Q: The target is the FxLYD domain-containing protein from Salinigranum sp. XZGYJ-43.

Target sequence: MDRRGFLRATGATLAATTASAAAGCQGVRPEPDLDWSYDYGAVEKDDVGVVRLVGTATNSGEVALPAAELVAHLLDDQGEVLSQRVAEFEHLARGEEAPFDLDFRLPLDRFRRVDGAVLSPRFPG

Starting minibinder: REERLRAFREWLRREFGYDPLVDVRRREVDGFSVFRWPDGVFVYASGRRPLRRAREIIEELRRRR

This is the structural model for those sequences.
């Protein structure tokens, strides 16, 4: 049931670290991480609806990021994805910021179903 | 923050025909900034504000046209 409890650590018997995984030391293994903030605008004109997200992402992790993504989904009230956009970032040093600007253009019948947006980071490297 | 709003206003002018001279009563509603002109309605907010409320505000304002 718990995938996270997947102690099988595909590295096969990673038993390489006998207890030397002092909790603190293991907890300091460099992790990629991305923080973000944005403002948004929503506009309806004629038969078009647009949601635009304008923001910045920050490498808040402990390693440089050769590549990173923010995947943004607009969802309806049932959690179904109405639209998806991806912001891509290259070579973000620790603490570095990069802007993003995502434009979701939707027909009005979909635009009027928009209930929320969810952003999720990915680290393809 | 002001840079982001300025970018949105310019975008509205260029792509949606927004005219600030006719939007004489810019207002805030529940933490949303609302911009209106004859052909459109635009709502702007921090990402912490729910998109559902932005859409609802737009729909309410559209009905008054």
């Amino acid at each position: 049931m718990d995938r996270r409890g997947f102690l099988r650590a595909t590295g096969a018997t990673l038993a390489a670290t006998t207890a030397s995984a002092a909790a603190g030391c293991q907890g300091v293994r460099p992790e990629p991480d991305l923080d973000w903030s944005y403002d948004y605008g929503a506009v309806e004109k004629d038969d078009v609806g647009v949601v635009r997200l304008v923001g910045t992402a920050t490498n808040s992790g402990e390693v440089a990021l050769p590549a990173a993504e923010l995947v943004a989904h607009l969802l309806d009230d049932q959690g179904e994805v109405l639209s998806q956009r991806v912001a891509e970032f290259e070579h973000l040093a620790r603490g570095e910021e990069a802007p993003f600007d995502l434009d979701f253009r939707l027909p009005l019948d979909r635009f009027r179903r928009v209930d929320g947006a969810v952003l999720s980071p990915r680290f393809p490297g | 923050r002001e840079e982001r709003l300025r970018a949105f206003r310019e975008w509205l002018r260029r792509e949606f025909g927004y005219d600030p001279l006719v939007d004489v009563r810019r207002r805030e509603v529940d933490g949303f900034s609302v911009f209106r002109w004859p052909d459109g309605v635009f709502v702007y907010a921090s990402g912490r504000r729910p998109l559902r409320r932005a859409r609802e505000i737009i729909e309410e304002l559209r009905r008054r046209r």

All structures and outcomes here are model predictions, untested by experiment.

What is the expected effect of Y44F with R65Q on binding?

A: They are expected to enhance it, and both enter the running best. On the binder's third strand, Phe44 gives up the tyrosine's hydrogen bond to target Asp39 but still rests against it, so the hydroxyl seems dispensable. Position 65 has no lasting contact either way. Neither substitution can take sole credit.

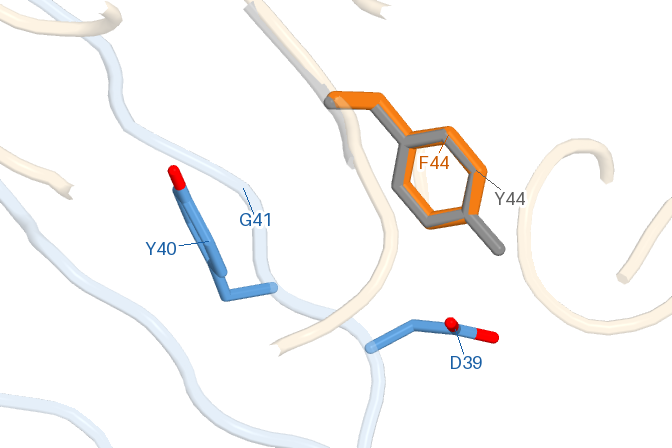
Y44F near target Asp39, Tyr40 and Gly41, with the old side chain gray, the new one orange and target residues blue. The close-ups each come from a single predicted structure, whose polar contacts are dashed; some don't hold up in repeat predictions, and the text doesn't count them.

Q: Would R4F, P50D and R55K hurt the binder's grip?

A: Yes, the predicted grip is far weaker, with no reliable placement of the binder. In the running best, Arg4 forms a salt bridge with target Asp39, Pro50's backbone hydrogen-bonds to target Tyr40, and Arg55 bonds to the target backbone at Arg112 and Val114. Disturbing any of these could be responsible.

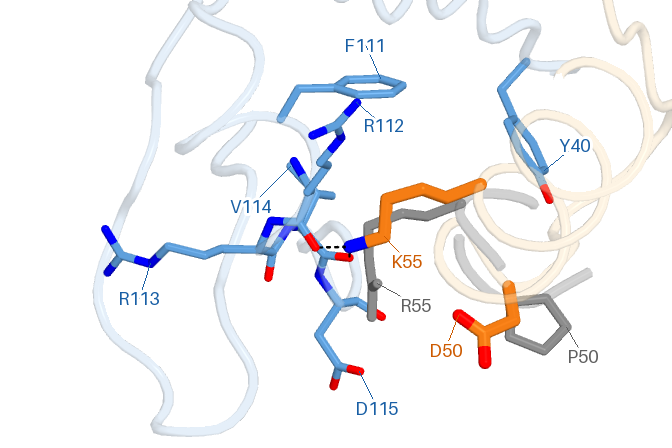
R55K and P50D with target Tyr40 and the stretch from Phe111 to Asp115.

Q: Is binding lost with P20S and L61A?

A: Yes, predicted binding declines sharply. Neither position, in a loop and the second helix respectively, holds on to the target before or after. Binder Leu12 and Trp37 leave target Val43, but the cause of the drop is unclear.

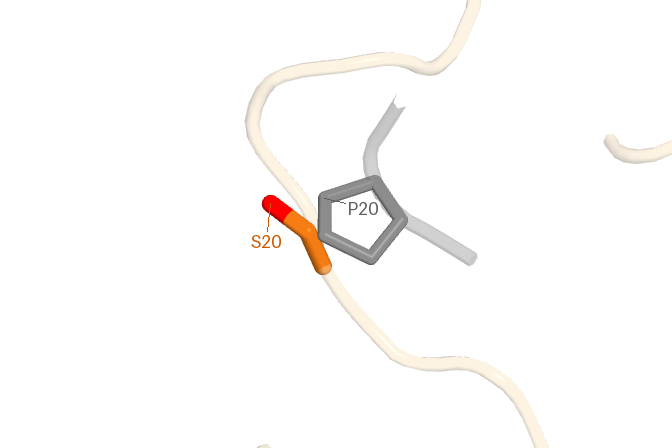
P20S, with the old binder laid onto the new pose and no target residue close enough to draw.

Q: Do A7S and P20S weaken the interaction?

A: No, the modelled interaction is essentially unaffected, and the running best stays. Neither site engages the target, which may be why small polar serines are tolerated.

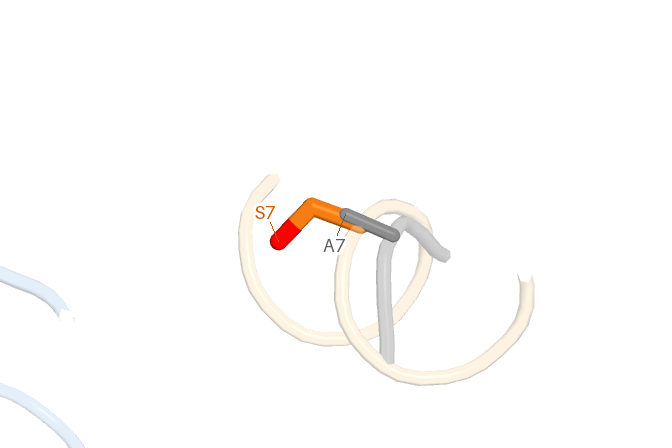
A7S, with no target residue close enough to draw.

Q: What is the expected affinity change for F32W with S46R?

A: A large decrease. Trp32 lies against target Tyr40 as the phenylalanine did, while Arg46 leans on target Asp39, which the serine only grazed. Binder Leu12 and Trp37 lose target Val43. The extra bulk may unsettle the fit beside the binder's third strand.

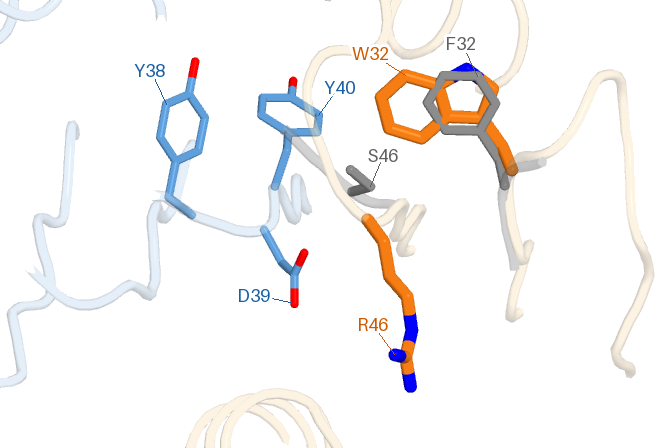
S46R and F32W with target Tyr38, Asp39 and Tyr40.

Q: If R1M and P20S went in, would the complex be more or less stable?

A: About equally stable in the prediction, so neither is adopted here. Binder Arg1 only brushes target Asp39, so little seems lost when methionine makes no lasting contact. Position 20 remains off the interface.

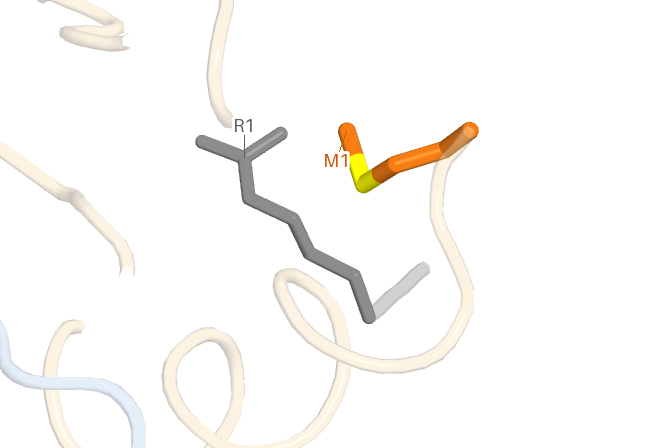
R1M, with the old binder laid onto the new pose and no target residue close enough to draw.

Q: What should P20S, R27E and L61A do to binding?

A: They are expected to enhance it, and all three are carried forward. The same design without R27E fares far worse, so Glu27 makes the difference in this setting. Yet none of these positions engages the target. Reversing a charge on the first strand might help the arginine-rich binder's own fold, but the contacts offer no explanation.

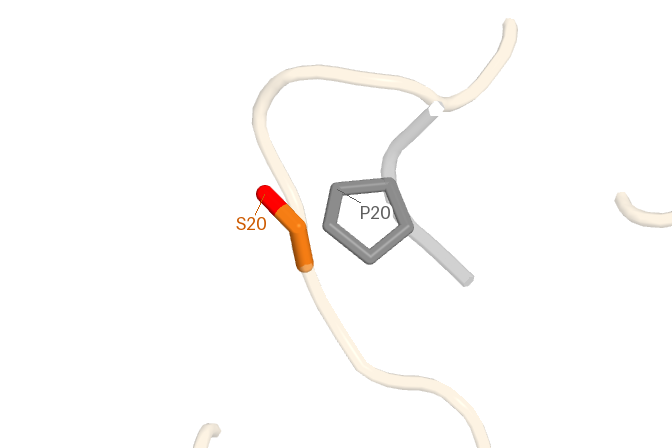
P20S, with the old binder laid onto the new pose and no target residue close enough to draw.

Q: Would F44L and A54D hurt the grip?

A: Yes, predicted binding weakens greatly and the binder shifts. Leu44 only skims target Asp39, where the ring rested. Ala54 sat against target Tyr40, but Asp54 does not, and binder Arg49, Pro50 and Leu51 also lose that tyrosine. A charge probably suits this snug, nonpolar spot poorly, though F44L may contribute.

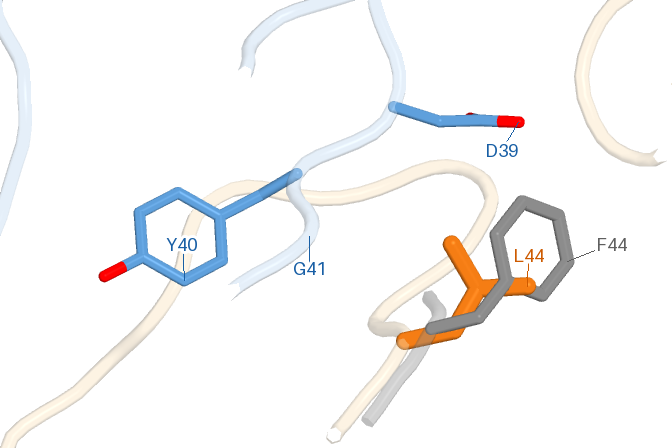
F44L with target Asp39, Tyr40 and Gly41.

Q: Is binding lost with R14N and V41R?

A: Yes, predicted binding falls steeply, leaving no trustworthy pose. Binder Arg14 sat near the like charge of target Arg52, so removing it looks harmless. Val41, however, pairs backbones with target Glu44, and a long, charged replacement may disrupt that strand pairing.

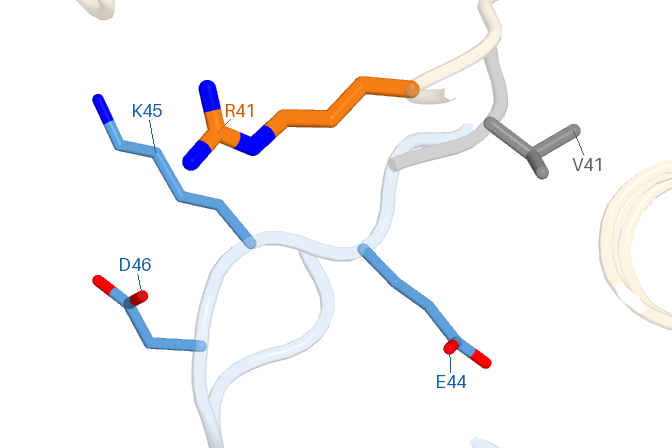
V41R with target Glu44, Lys45 and Asp46.

Q: Do R4V and Y18K weaken the interaction?

A: Yes, the modelled interaction is much weaker. Short, neutral Val4 cannot keep the salt bridge to target Asp39 and hardly reaches it. Lys18 loses the tyrosine's light touch on target Val43 and Lys45, and the latter might repel it.

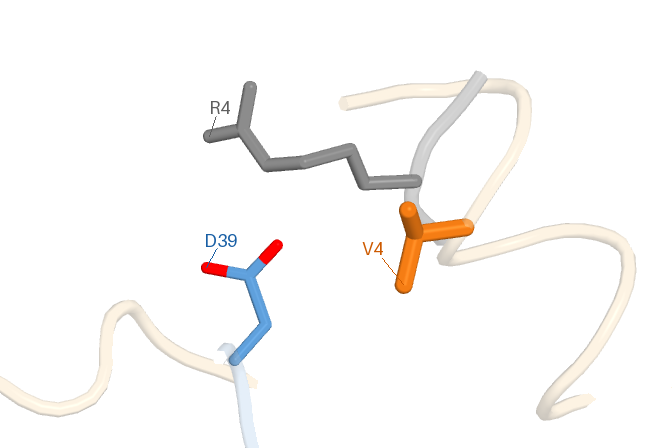
R4V with target Asp39.

Q: What affinity change is expected for R4L with F32L?

A: A decrease. Leu4 nestles against target Asp39 and Val54 but offers no charge for the salt bridge. Leu32 scarcely reaches target Tyr40, which the larger ring met, and binder Val41 loses its backbone bond to target Glu44.

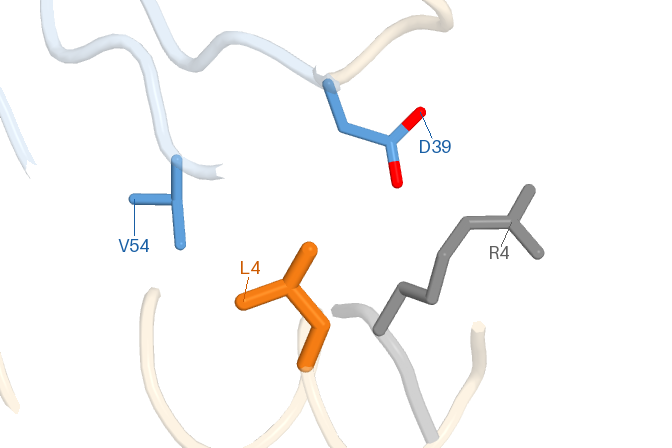
R4L with target Asp39 and Val54.

Q: With A54G and I58V, is the complex more or less stable?

A: About equally stable as modelled, and the running best is unchanged. In the second helix, Gly54 largely withdraws from target Tyr40, while Val58 keeps isoleucine's contacts with target Ala42, Glu44 and Phe111. Slightly smaller residues seem tolerated, even though binder Arg62 loses its salt bridge to target Glu44.

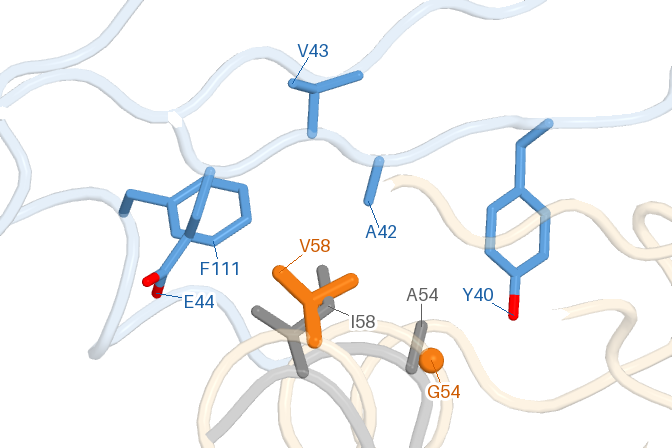
I58V and A54G with target Tyr40, Ala42, Val43, Glu44 and Phe111.

Q: What is the expected effect of R9L and R36V?

A: Enhanced binding is predicted, and both join the running best. Neither engages the target, but binder Leu12 regains target Val43 and binder Phe42 settles against target Ala42. Leucine suits a helix and valine a strand, so they may steady the fold behind the interface.

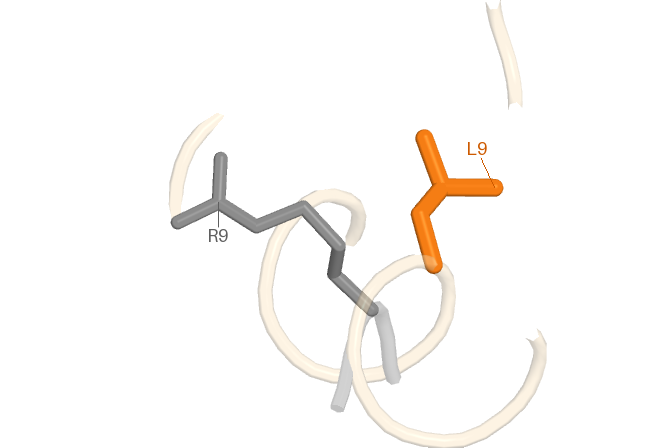
R9L, with no target residue close enough to draw.

Q: Would L12R, Y18I and R26V hurt the grip?

A: Yes, predicted binding weakens greatly. Arg12 abandons target Val43, a nonpolar partner better matched to leucine, and Ile18 mostly loses the tyrosine's contact with target Lys45. Position 26 stays off the interface. Binder Arg4's salt bridge also disappears, suggesting the first helix is disturbed.

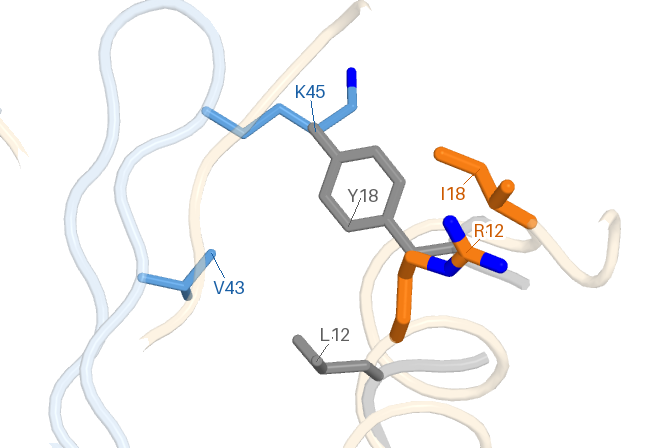
Y18I and L12R with target Val43 and Lys45.

Q: Is binding lost with F8T, A45I and P50V?

A: Yes, the predicted decline is large. Binder Phe8 spans target Asp39, Tyr40, Gly41, Arg52 and Val54, whereas little Thr8 reaches only Arg52. Ile45 keeps its backbone bond to target Tyr40, but Val50 and neighboring Arg49 lose theirs. Both the missing ring and the altered loop are plausible causes.

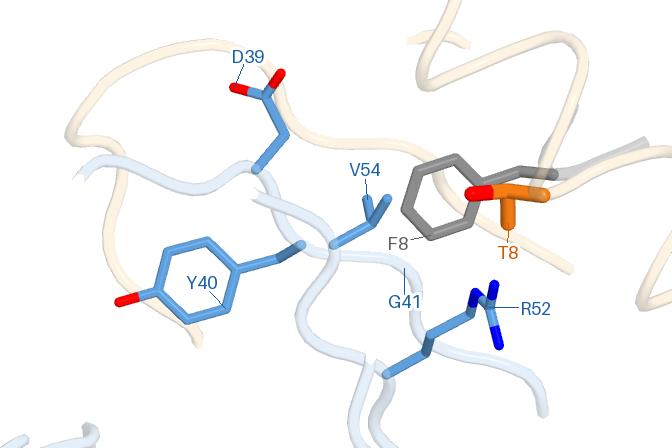
F8T with target Asp39, Tyr40, Gly41, Arg52 and Val54.

Q: Do R4L, S20Y and E27Y weaken the interaction?

A: Yes, the modelled interaction weakens. Leu4 again trades the salt bridge for packing against target Asp39 and Val54. Neither tyrosine engages the target, although losing the previously helpful Glu27 may also matter.

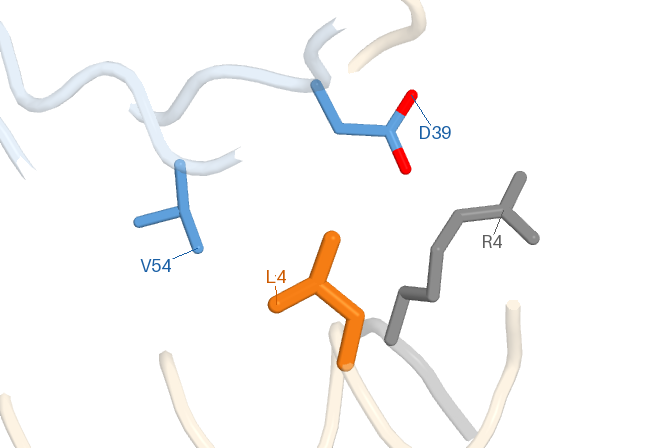
R4L with target Asp39 and Val54.

Q: What is the expected affinity change for R4Y with R52Q?

A: A large decrease. Tyr4 lies along target Asp39, Val54 and Gly55 without a salt bridge, though binder Arg1 takes over that pairing with Asp39. Binder Gln52 keeps its backbone bond and packing with target Asp115 but loses the charge pairing. The acidic partners seem to favor the original arginines.

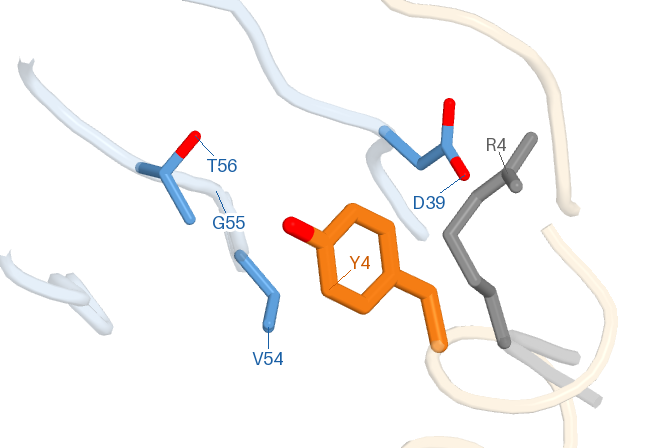
R4Y with target Asp39, Val54, Gly55 and Thr56.

Q: Would R49L and L51N make the complex more or less stable?

A: Much less stable, by prediction. Leu49 loses the loop's backbone bond to target Tyr40, as does Pro50. Leu51 filled a largely nonpolar patch of target Tyr40, Val114, Gly116 and Ala117, while polar Asn51 keeps only Gly116 and probably leaves it underfilled.

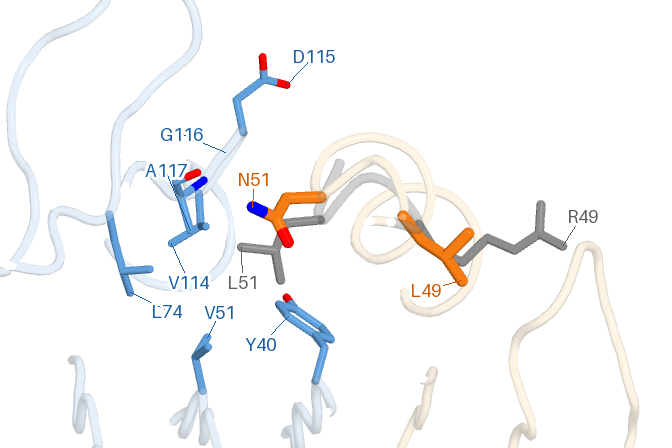
L51N and R49L with target Tyr40, Val51, Leu74 and Val114 through Ala117.

Q: Which design is best overall?

A: The one carrying R9L, P20S, R27E, R36V, Y44F, L61A and R65Q. It is predicted to bind far better than the start, with a confidently modelled interface, although only position 44 among these contacts the target.

Final sequence: REERLRAFLEWLRREFGYDSLVDVRREEVDGFSVFVWPDGVFVFASGRRPLRRAREIIEEARRRQ

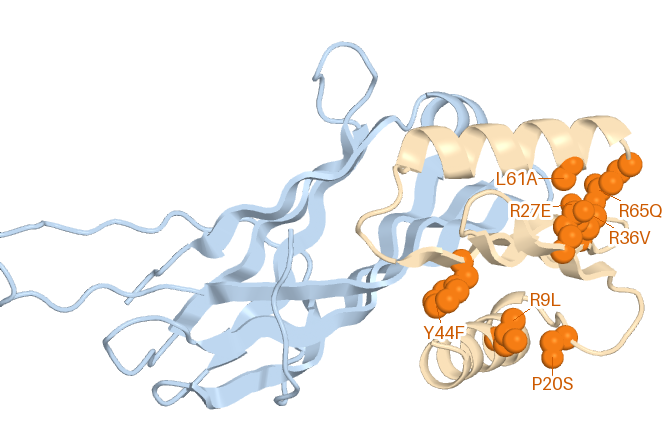
The final complex, with the target pale blue, the binder pale orange and side chains that differ from the start as orange spheres.

Q: What does this target want from a binder?

A: The predictions favor a strand, binder Val41 through Gly47, pairing backbones with target Tyr38 through Glu44, followed by a loop whose Arg49 and Pro50 bond to target Tyr40. Around that tyrosine they favor nonpolar binder residues: Phe32, Leu51 and something small at 54. The first helix supplies a broad ring at Phe8, with Trp11, Leu12 and Phe16 covering target Val43. A ring also suits binder position 44, and isoleucine or valine suits 58.

They favor binder arginines at 4 and 52, opposite target Asp39 and Asp115, and at 55 for the target backbone. Every design replacing Arg4 fares worse, though always with other substitutions alongside.

The predictions disfavor charges at binder positions 12, 41 and 54, a polar residue at 51, a small one at 8, and added bulk at 32 and 46 together. These are inferences from grouped substitutions. Away from the interface, they favor giving up some arginines, most clearly for glutamate at 27.